A minibinder against a gammaproteobacterial recombinase domain

The binder covers a largely helical surface near the target's C-terminus, where acidic side chains lie among leucines and aromatic rings. The target is a resolvase/invertase-type recombinase catalytic domain-containing protein from Gammaproteobacteria, possibly shown here as a single domain.

Target sequence: MKYKGYVSSREFGGMSIPVPAQNSCIREYVSQKNGTFILPNLESSFDNCFHQLFEALNVLHEGDMIVMYSLTMLPDGIKLETFIDKCKQKKIGLAFVLENISISKNFSKILDELESYKLSKLELNLDEWKLLVEQYY

Starting binder: SYLEELEEVQERLREVQKRYRRKRREARRRVEEGEDAEEELRRITNFLRYLDRLEPLLEEMIAKAEAQ

In silico complex, binder last:
Amino acid sequence: MKYKGYVSSREFGGMSIPVPAQNSCIREYVSQKNGTFILPNLESSFDNCFHQLFEALNVLHEGDMIVMYSLTMLPDGIKLETFIDKCKQKKIGLAFVLENISISKNFSKILDELESYKLSKLELNLDEWKLLVEQYY
Amino acid sequence: SYLEELEEVQERLREVQKRYRRKRREARRRVEEGEDAEEELRRITNFLRYLDRLEPLLEEMIAKAEAQ
């Protein structure tokens, strides 16, 4: 199973995590899953640009995954809907290291669930959010 | 203490629910007035449903912590 990394220099979820730290974190996650890690291409620093996120789908096949530090790195609105639809069409899963979430087979309502996760992460402080998410999943 | 942390999370969850219920009322009013707010209303409604599912889990955690 191949995991394509996705990293970004932009802030996400109110956090600014250095790219090398993101890369180390997602690489370790993939190692613990006994997966094959594919190095990410760095995402553009331009606001609201997700070019490399969408390009990750071009190097993956059915059953493979995109792995990133946090689900708050995903786009909003129409871009999120489009991205999730493409993942569903190609049967490519998503893994989020900070939240300890892996989604590969339950595409029904996945868009709404991921948006709800993203909002809960933004609305609660980090410690409160971790307590809730860990119990839910 | 662990119990105090859980109770703080519960209070925060209730605050977020209250704020988003206000947002839902506003979005409903905008839709009724003919504004393009249907997608916003749907997203807020989905989020509130999500938070409502977390509530009983948190209540169970608090009950277990009180028993110890």

All structures and outcomes here are a model's predictions, unverified by experiment.

The binder has 68 residues, so every higher residue number belongs to the target. Each step alters the current lead, initially the starting binder, and its replacements are carried forward only if the variant takes over that role.

Step 1. Q: Would you expect L54I to destabilise the complex? A: No, predicted stability stays about the same. Leu54, in the binder's second helix, rests against target Leu132, whereas isoleucine meets Trp129. One hydrophobic contact seems to stand in for another, and the starting binder remains the current lead.

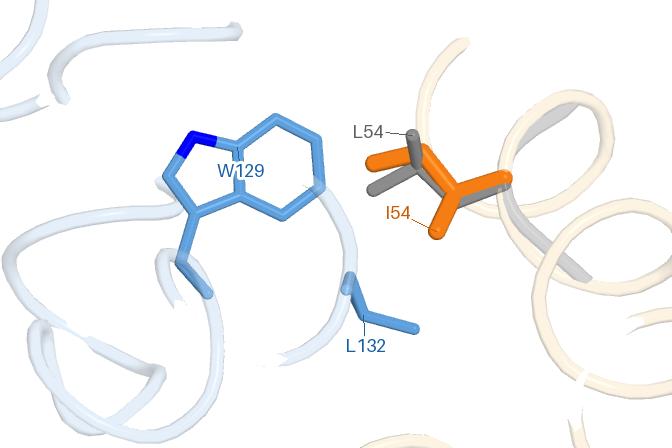
L54I near target Trp129 and Leu132, with the old side chain gray, the new one orange and the target's residues blue. Only one of the repeated predictions is pictured each time, with dashes for its possible hydrogen bonds; a bond that most other predictions lack is treated as absent in the text.

Step 2. Q: Is the binder improved by R12T? A: It appears not; predicted binding hardly changes. Arg12, in the first helix, touches target Leu124 and forms a salt bridge with Glu128. Threonine keeps only the Leu124 contact, which suggests that this bridge contributes little. Arg12 stays for now.

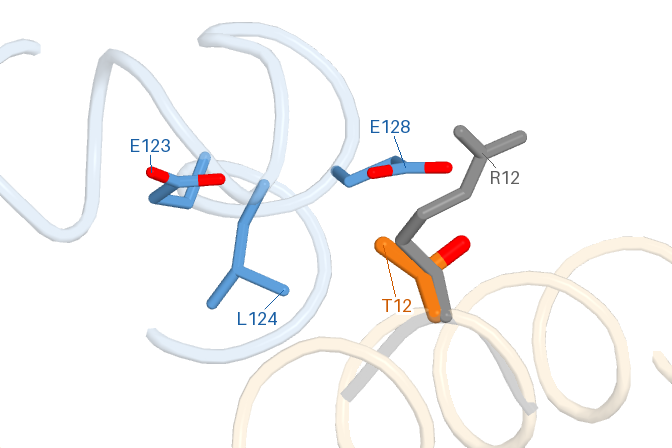
R12T with target Glu123, Leu124 and Glu128.

Step 3. Q: How does N46F alter recognition of the target? A: Predicted recognition improves. Asn46, in the second helix, hydrogen-bonds to target Asp112, while phenylalanine lies across Asp112, Glu113 and Ser116. Covering more surface may outweigh losing both that bond and binder Phe47's contact with Glu123. This variant becomes the current lead.

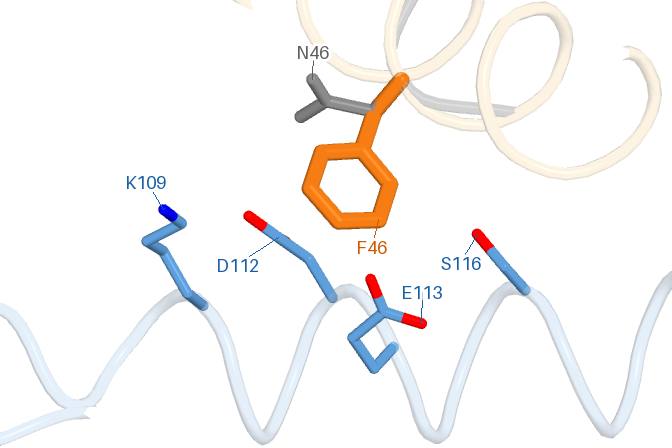
N46F with target Lys109, Asp112, Glu113 and Ser116.

Step 4. Q: Is L13R/Y20V/Y50L worth making? A: Probably not; predicted binding falls sharply, and the model cannot place the binder reliably. In the current lead, Leu13 touches target Leu124, Tyr20 meets Leu119 and hydrogen-bonds to Glu123, and Tyr50 covers Ser116, Tyr117 and Ser120. Adding charge beside a leucine and removing two rings could each hurt, but their effects cannot be separated.

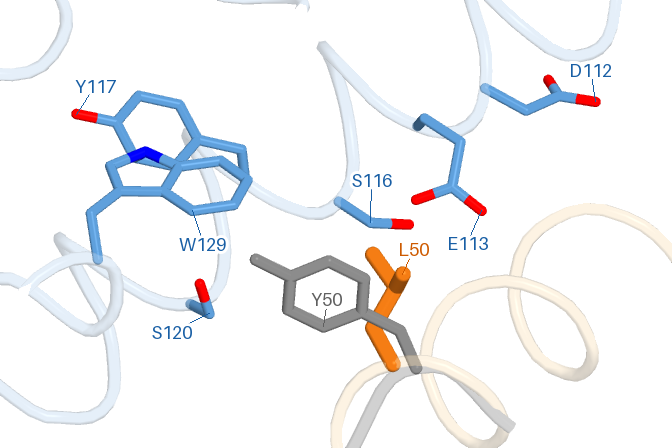
Y50L, laid onto the earlier pose, with target Ser116, Tyr117 and Ser120.

Step 5. Q: Is V9F bad news for binding? A: Yes, binding is predicted to suffer. Val9, in the first helix, only grazes target Leu126, whereas phenylalanine reaches Leu124, Trp129 and Leu132. Binder Arg12 loses its hydrogen bond to the Glu123 backbone, but the otherwise promising contacts do not clearly explain the decline. The current lead stands.

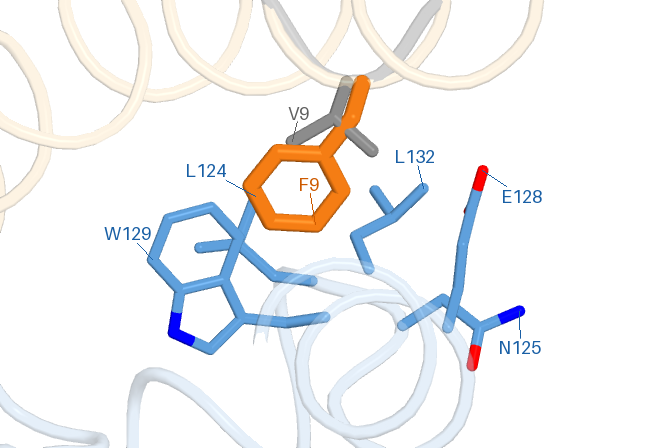
V9F with target Leu124, Trp129 and Leu132.

Step 6. Q: Would you expect E5R/V9F/R12Q to destabilise the complex? A: No, it is likely stabilised greatly. Glu5 has no lasting partner, but Arg5 forms a salt bridge with target Glu128, touches Leu132 and hydrogen-bonds to Gln135. Phe9 again meets Leu124, Trp129 and Leu132. Gln12 still touches Leu124 and hydrogen-bonds to the backbone of Asn125 instead of Glu123. Since V9F alone fares worse, the ring apparently needs one or both new neighbours. All three enter the current lead.

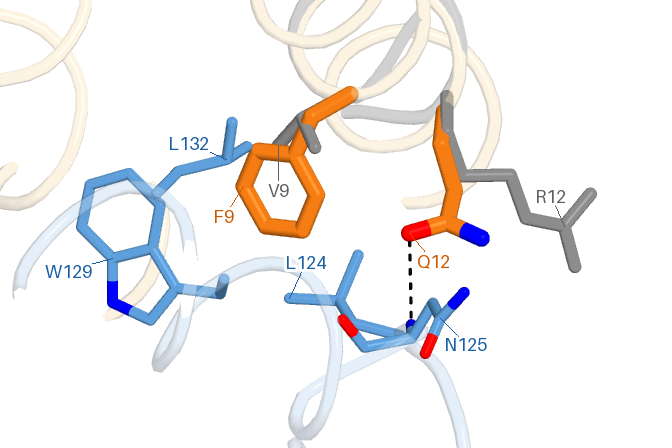
R12Q and V9F with target Leu124, Asn125, Trp129 and Leu132.

Step 7. Q: Is the binder improved by F47L? A: It appears not; predicted binding worsens greatly. Phe47, in the second helix, spans target Ser116, Leu119, Ser120 and Glu123, while leucine reaches only Leu119 and Ser120. Binder Tyr20 also loses Leu119. A broad ring probably covers this stretch of helix better, and Phe47 stays.

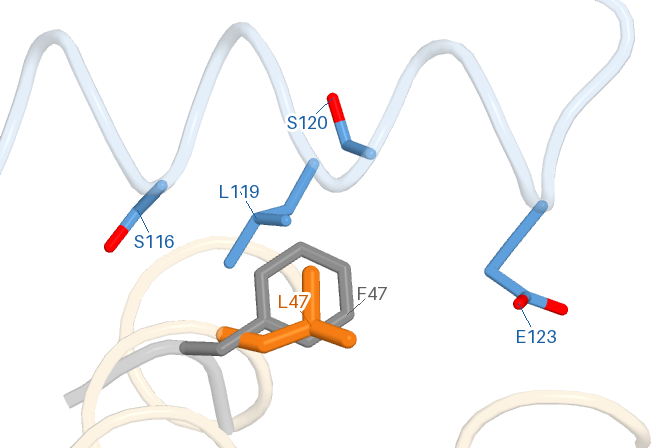
F47L with target Ser116, Leu119, Ser120 and Glu123.

Step 8. Q: How does Y50R alter recognition? A: Predicted recognition becomes much worse. Binder Tyr50 lies against target Glu99, Ser116 and Tyr117. Arginine keeps these partners and even forms a salt bridge with Glu99, while binder Gln12 loses contact with Asn125 and Arg53 with Asn100. A flexible, charged chain may be a poor substitute for a rigid ring here, so Tyr50 remains.

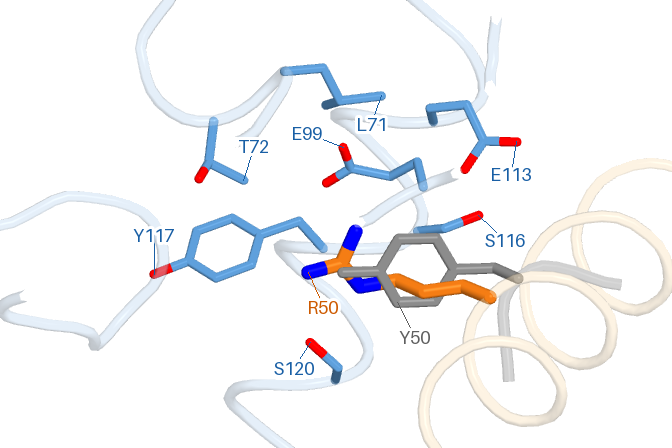
Y50R with target Glu99, Ser116 and Tyr117.

Step 9. Q: Is R19H worth making? A: Probably not; binding is predicted to fall. Arg19, in the first helix, forms a salt bridge with target Glu123. Histidine, shorter and usually neutral, finds no lasting partner, so reach and charge both plausibly matter. Arg19 is kept.

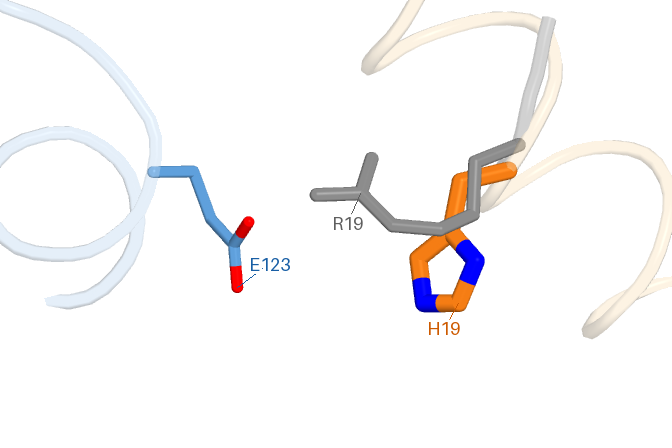
R19H with target Glu123.

Step 10. Q: Is Y50A bad news for binding? A: Yes, a large loss is predicted. Alanine gives up the binder tyrosine's contacts with target Glu99 and Tyr117 and merely brushes Glu113 and Ser116. Further away, binder Phe9 loses Leu124. Together with Y50R, this suggests that the ring itself is valuable. The current lead is unchanged.

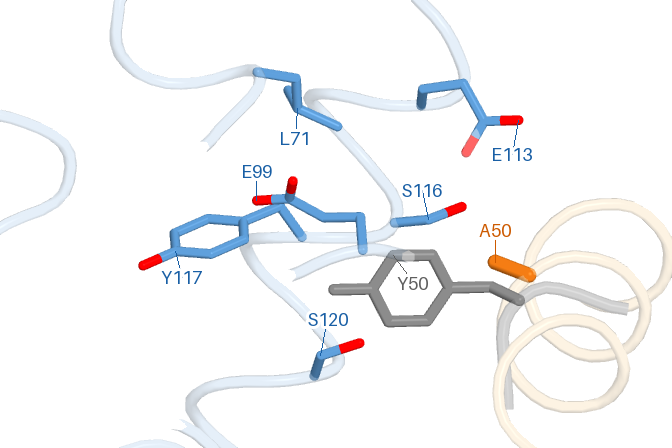
Y50A with target Glu99, Glu113, Ser116 and Tyr117.

Step 11. Q: Would you expect R5M/Y20F/F47Y to destabilise the complex? A: Yes, likely severely, and no trustworthy binding arrangement emerges. Methionine lacks the charge that binder Arg5 offers target Glu128, and Phe20 lacks the hydroxyl for hydrogen-bonding to Glu123. Tyr47 adds a hydroxyl to the ring beside Leu119 and Ser120. No single replacement can be blamed, and none is kept.

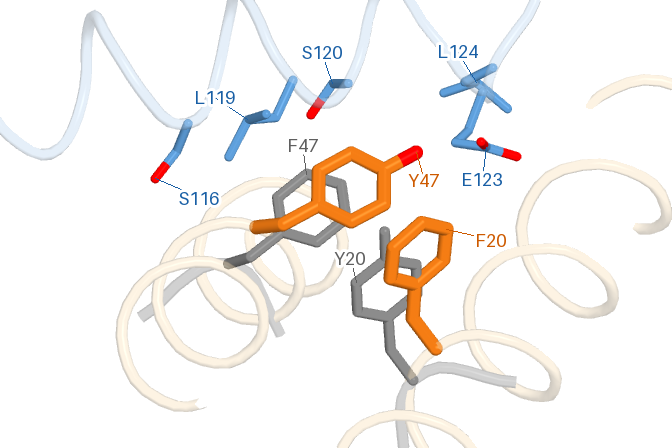
F47Y and Y20F with target Ser116, Leu119, Ser120 and Glu123.

Step 12. Q: Is the binder improved by R43K/F46P/L58V? A: It appears not; predicted binding drops steeply. All three sit in the second helix. Arg43's salt bridge with target Glu115 dwindles to a faint lysine contact. Proline abandons Phe46's contacts with Asp112 and Glu113, only skimming Ser116, and may distort the helix. Val58 touches Trp129 as leucine does. The first two look likelier causes, though neither is isolated, and the set is dropped.

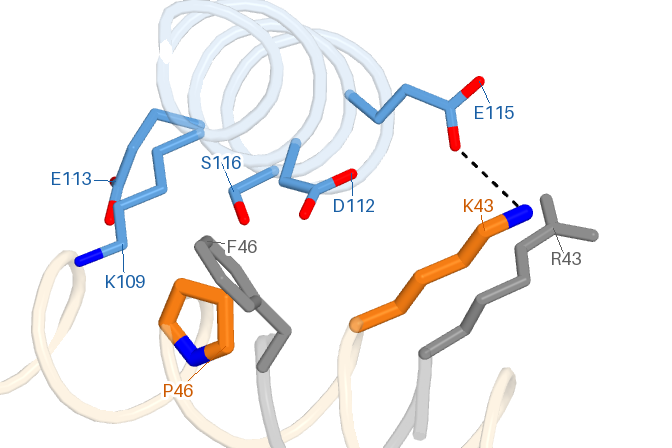
F46P and R43K with target Asp112, Glu113, Glu115 and Ser116.

Step 13. Q: How does R5W alter recognition? A: Predicted recognition worsens greatly. Binder Arg5 engages target Glu128, Leu132 and Gln135, while tryptophan rests on Leu131 instead. The binder shifts, and its Tyr2 and Leu6 lose Leu132. Arginine's charge and slender shape probably help seat this end of the first helix, and it stays.

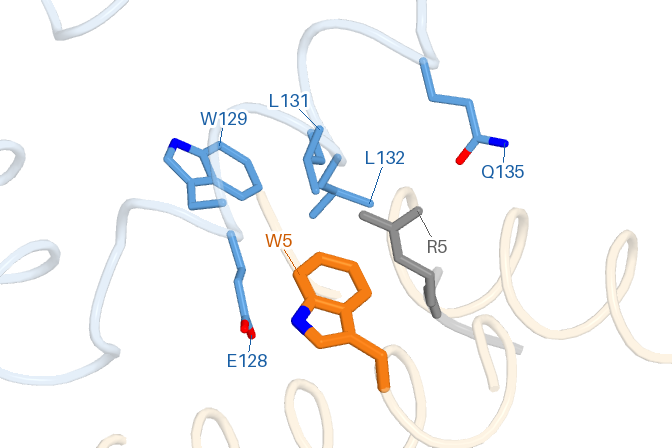
R5W with target Glu128, Leu131, Leu132 and Gln135.

Step 14. Q: Is L54M worth making? A: Probably, yes; a gain in binding is predicted. In the current lead, binder Leu54 only just reaches target Leu124. Methionine settles against both Leu124 and Trp129, although binder Tyr50 loses Glu99. A longer, unbranched chain may fill this hydrophobic space better than leucine or the earlier isoleucine. This variant becomes the current lead.

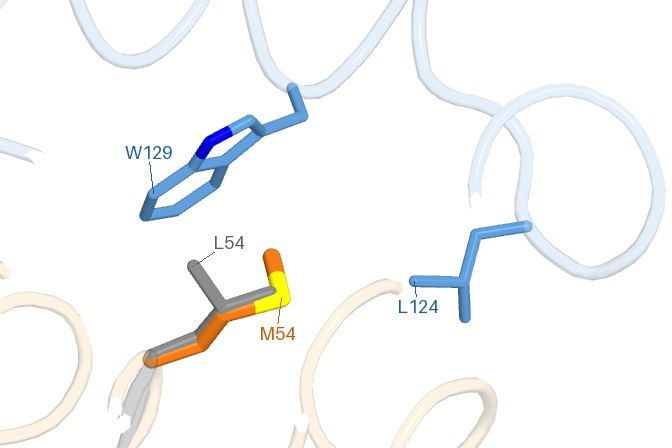
L54M with target Leu124 and Trp129.

Step 15. Q: Is F9V bad news for binding? A: Yes, predicted binding suffers badly. Binder Phe9 nestles among target Leu124, Trp129 and Leu132, whereas valine only grazes Glu128, Trp129 and Leu132. The ring that hurts in step 5 is valuable here, so its benefit seems to depend on the surrounding binder residues. Phe9 stays.

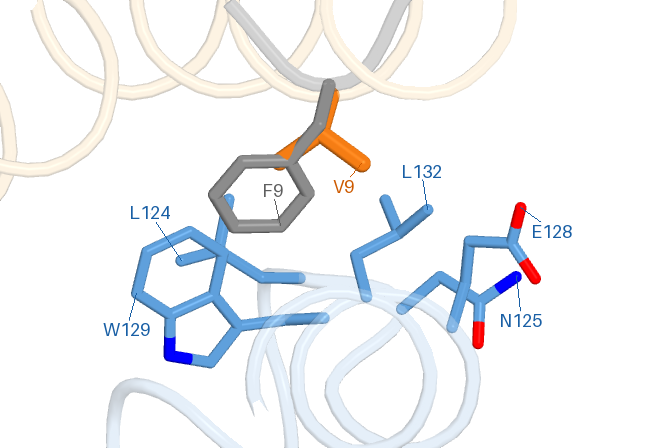
F9V with target Leu124, Glu128, Trp129 and Leu132.

Step 16. Q: Would you expect L6Q to destabilise the complex? A: Yes, it is likely destabilised greatly. Leu6, in the first helix, lies against target Leu132. Glutamine makes no persistent contact, and binder Arg5 loses Leu132 too. A polar amide probably suits this greasy spot poorly, so Leu6 remains.

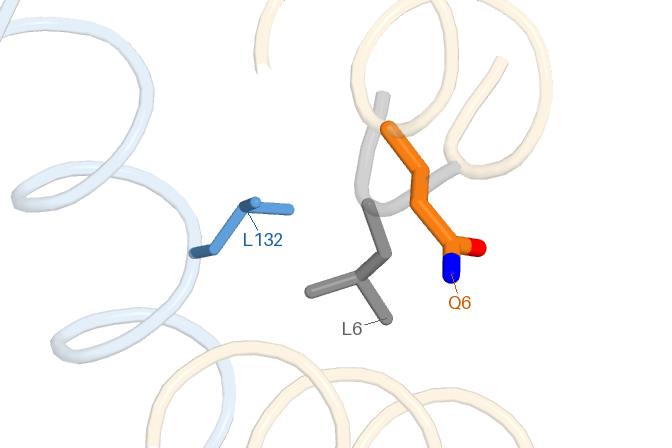
L6Q with target Leu132.

Step 17. Q: Is the binder improved by L51I/L58Y/M61L? A: It appears not; predicted binding is far worse, with the binder's placement left uncertain. In the current lead's second helix, Leu51 brushes target Leu124, Leu58 touches Trp129, and Met61 lies among Trp129, Leu132, Val133 and Tyr136. Added bulk or altered branching may spoil this fit, but the culprit is unknown. None is carried forward.

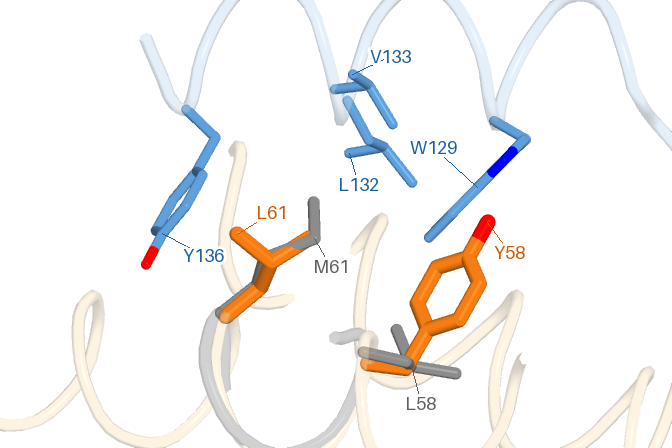
M61L and L58Y, laid onto the earlier pose, with target Trp129, Leu132, Val133 and Tyr136.

Step 18. Q: How does L13Y alter recognition? A: Predicted recognition worsens. Both side chains touch target Leu124, so the direct contact explains little. Binder Gln12 loses contact with Asn125, and Arg53 loses hydrogen bonds to the Glu99 and Asn100 backbone, perhaps because the larger ring nudges the helices. Leu13 is retained.

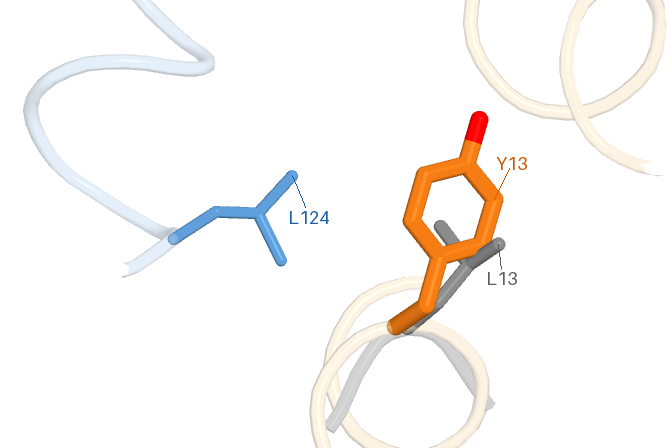
L13Y with target Leu124.

Step 19. Q: Is F9Y worth making? A: Probably not; binding is predicted to fall. Tyrosine keeps binder Phe9's contacts with target Trp129 and Leu132 but trades Leu124 for Asn125 and Glu128. Binder Leu58 also loses Trp129. The hydroxyl may draw the ring toward polar neighbours, and Phe9 stays.

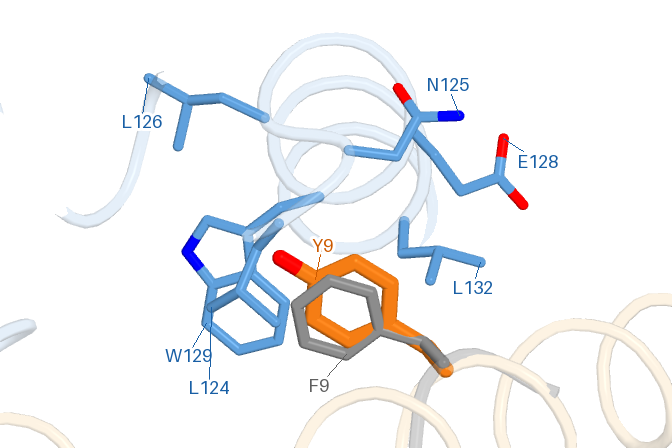
F9Y with target Leu124, Asn125, Glu128, Trp129 and Leu132.

The best design overall comes from step 14 and carries E5R/V9F/R12Q/N46F/L54M. It is predicted to bind far better than the starting binder, with a confidently modelled interface.

Final binder: SYLERLEEFQEQLREVQKRYRRKRREARRRVEEGEDAEEELRRITFFLRYLDRMEPLLEEMIAKAEAQ

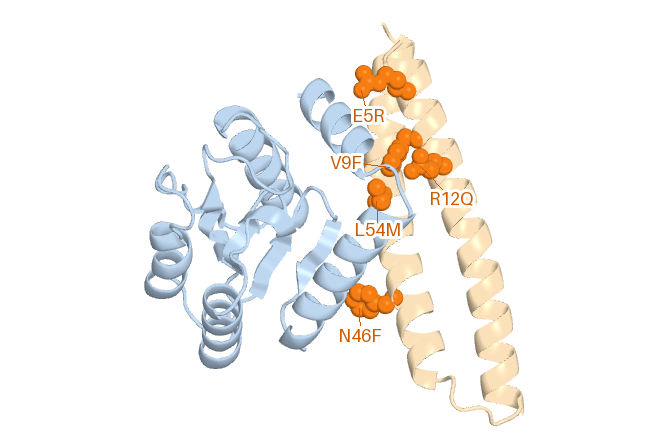
The whole final complex, with the target pale blue, the binder pale orange and the side chains that differ from the start as orange spheres.

The predictions favor close hydrophobic cover of target Leu124, Trp129 and Leu132, supplied by leucines at binder positions 6 and 13, methionine at 54 and phenylalanine at 9, the last in company with Arg5 and Gln12. Binder Leu58 and Met61 extend this cover, though neither is tested alone. Along the target helix from Asp112 to Glu123, the predictions favor aromatic rings: phenylalanine at 46 and 47 and tyrosine at 50. Around these patches they favor arginine at 5 and 19, facing target Glu128 and Glu123.

They disfavor shrinking the rings at 9, 47 or 50, putting glutamine at 6 or tyrosine at 9 or 13, and exchanging the arginines at 5 and 19 for tryptophan and histidine, respectively. Although the surface is acidic, arginine at 50 fares poorly, so positive charge appears useful only where it leaves the close packing intact.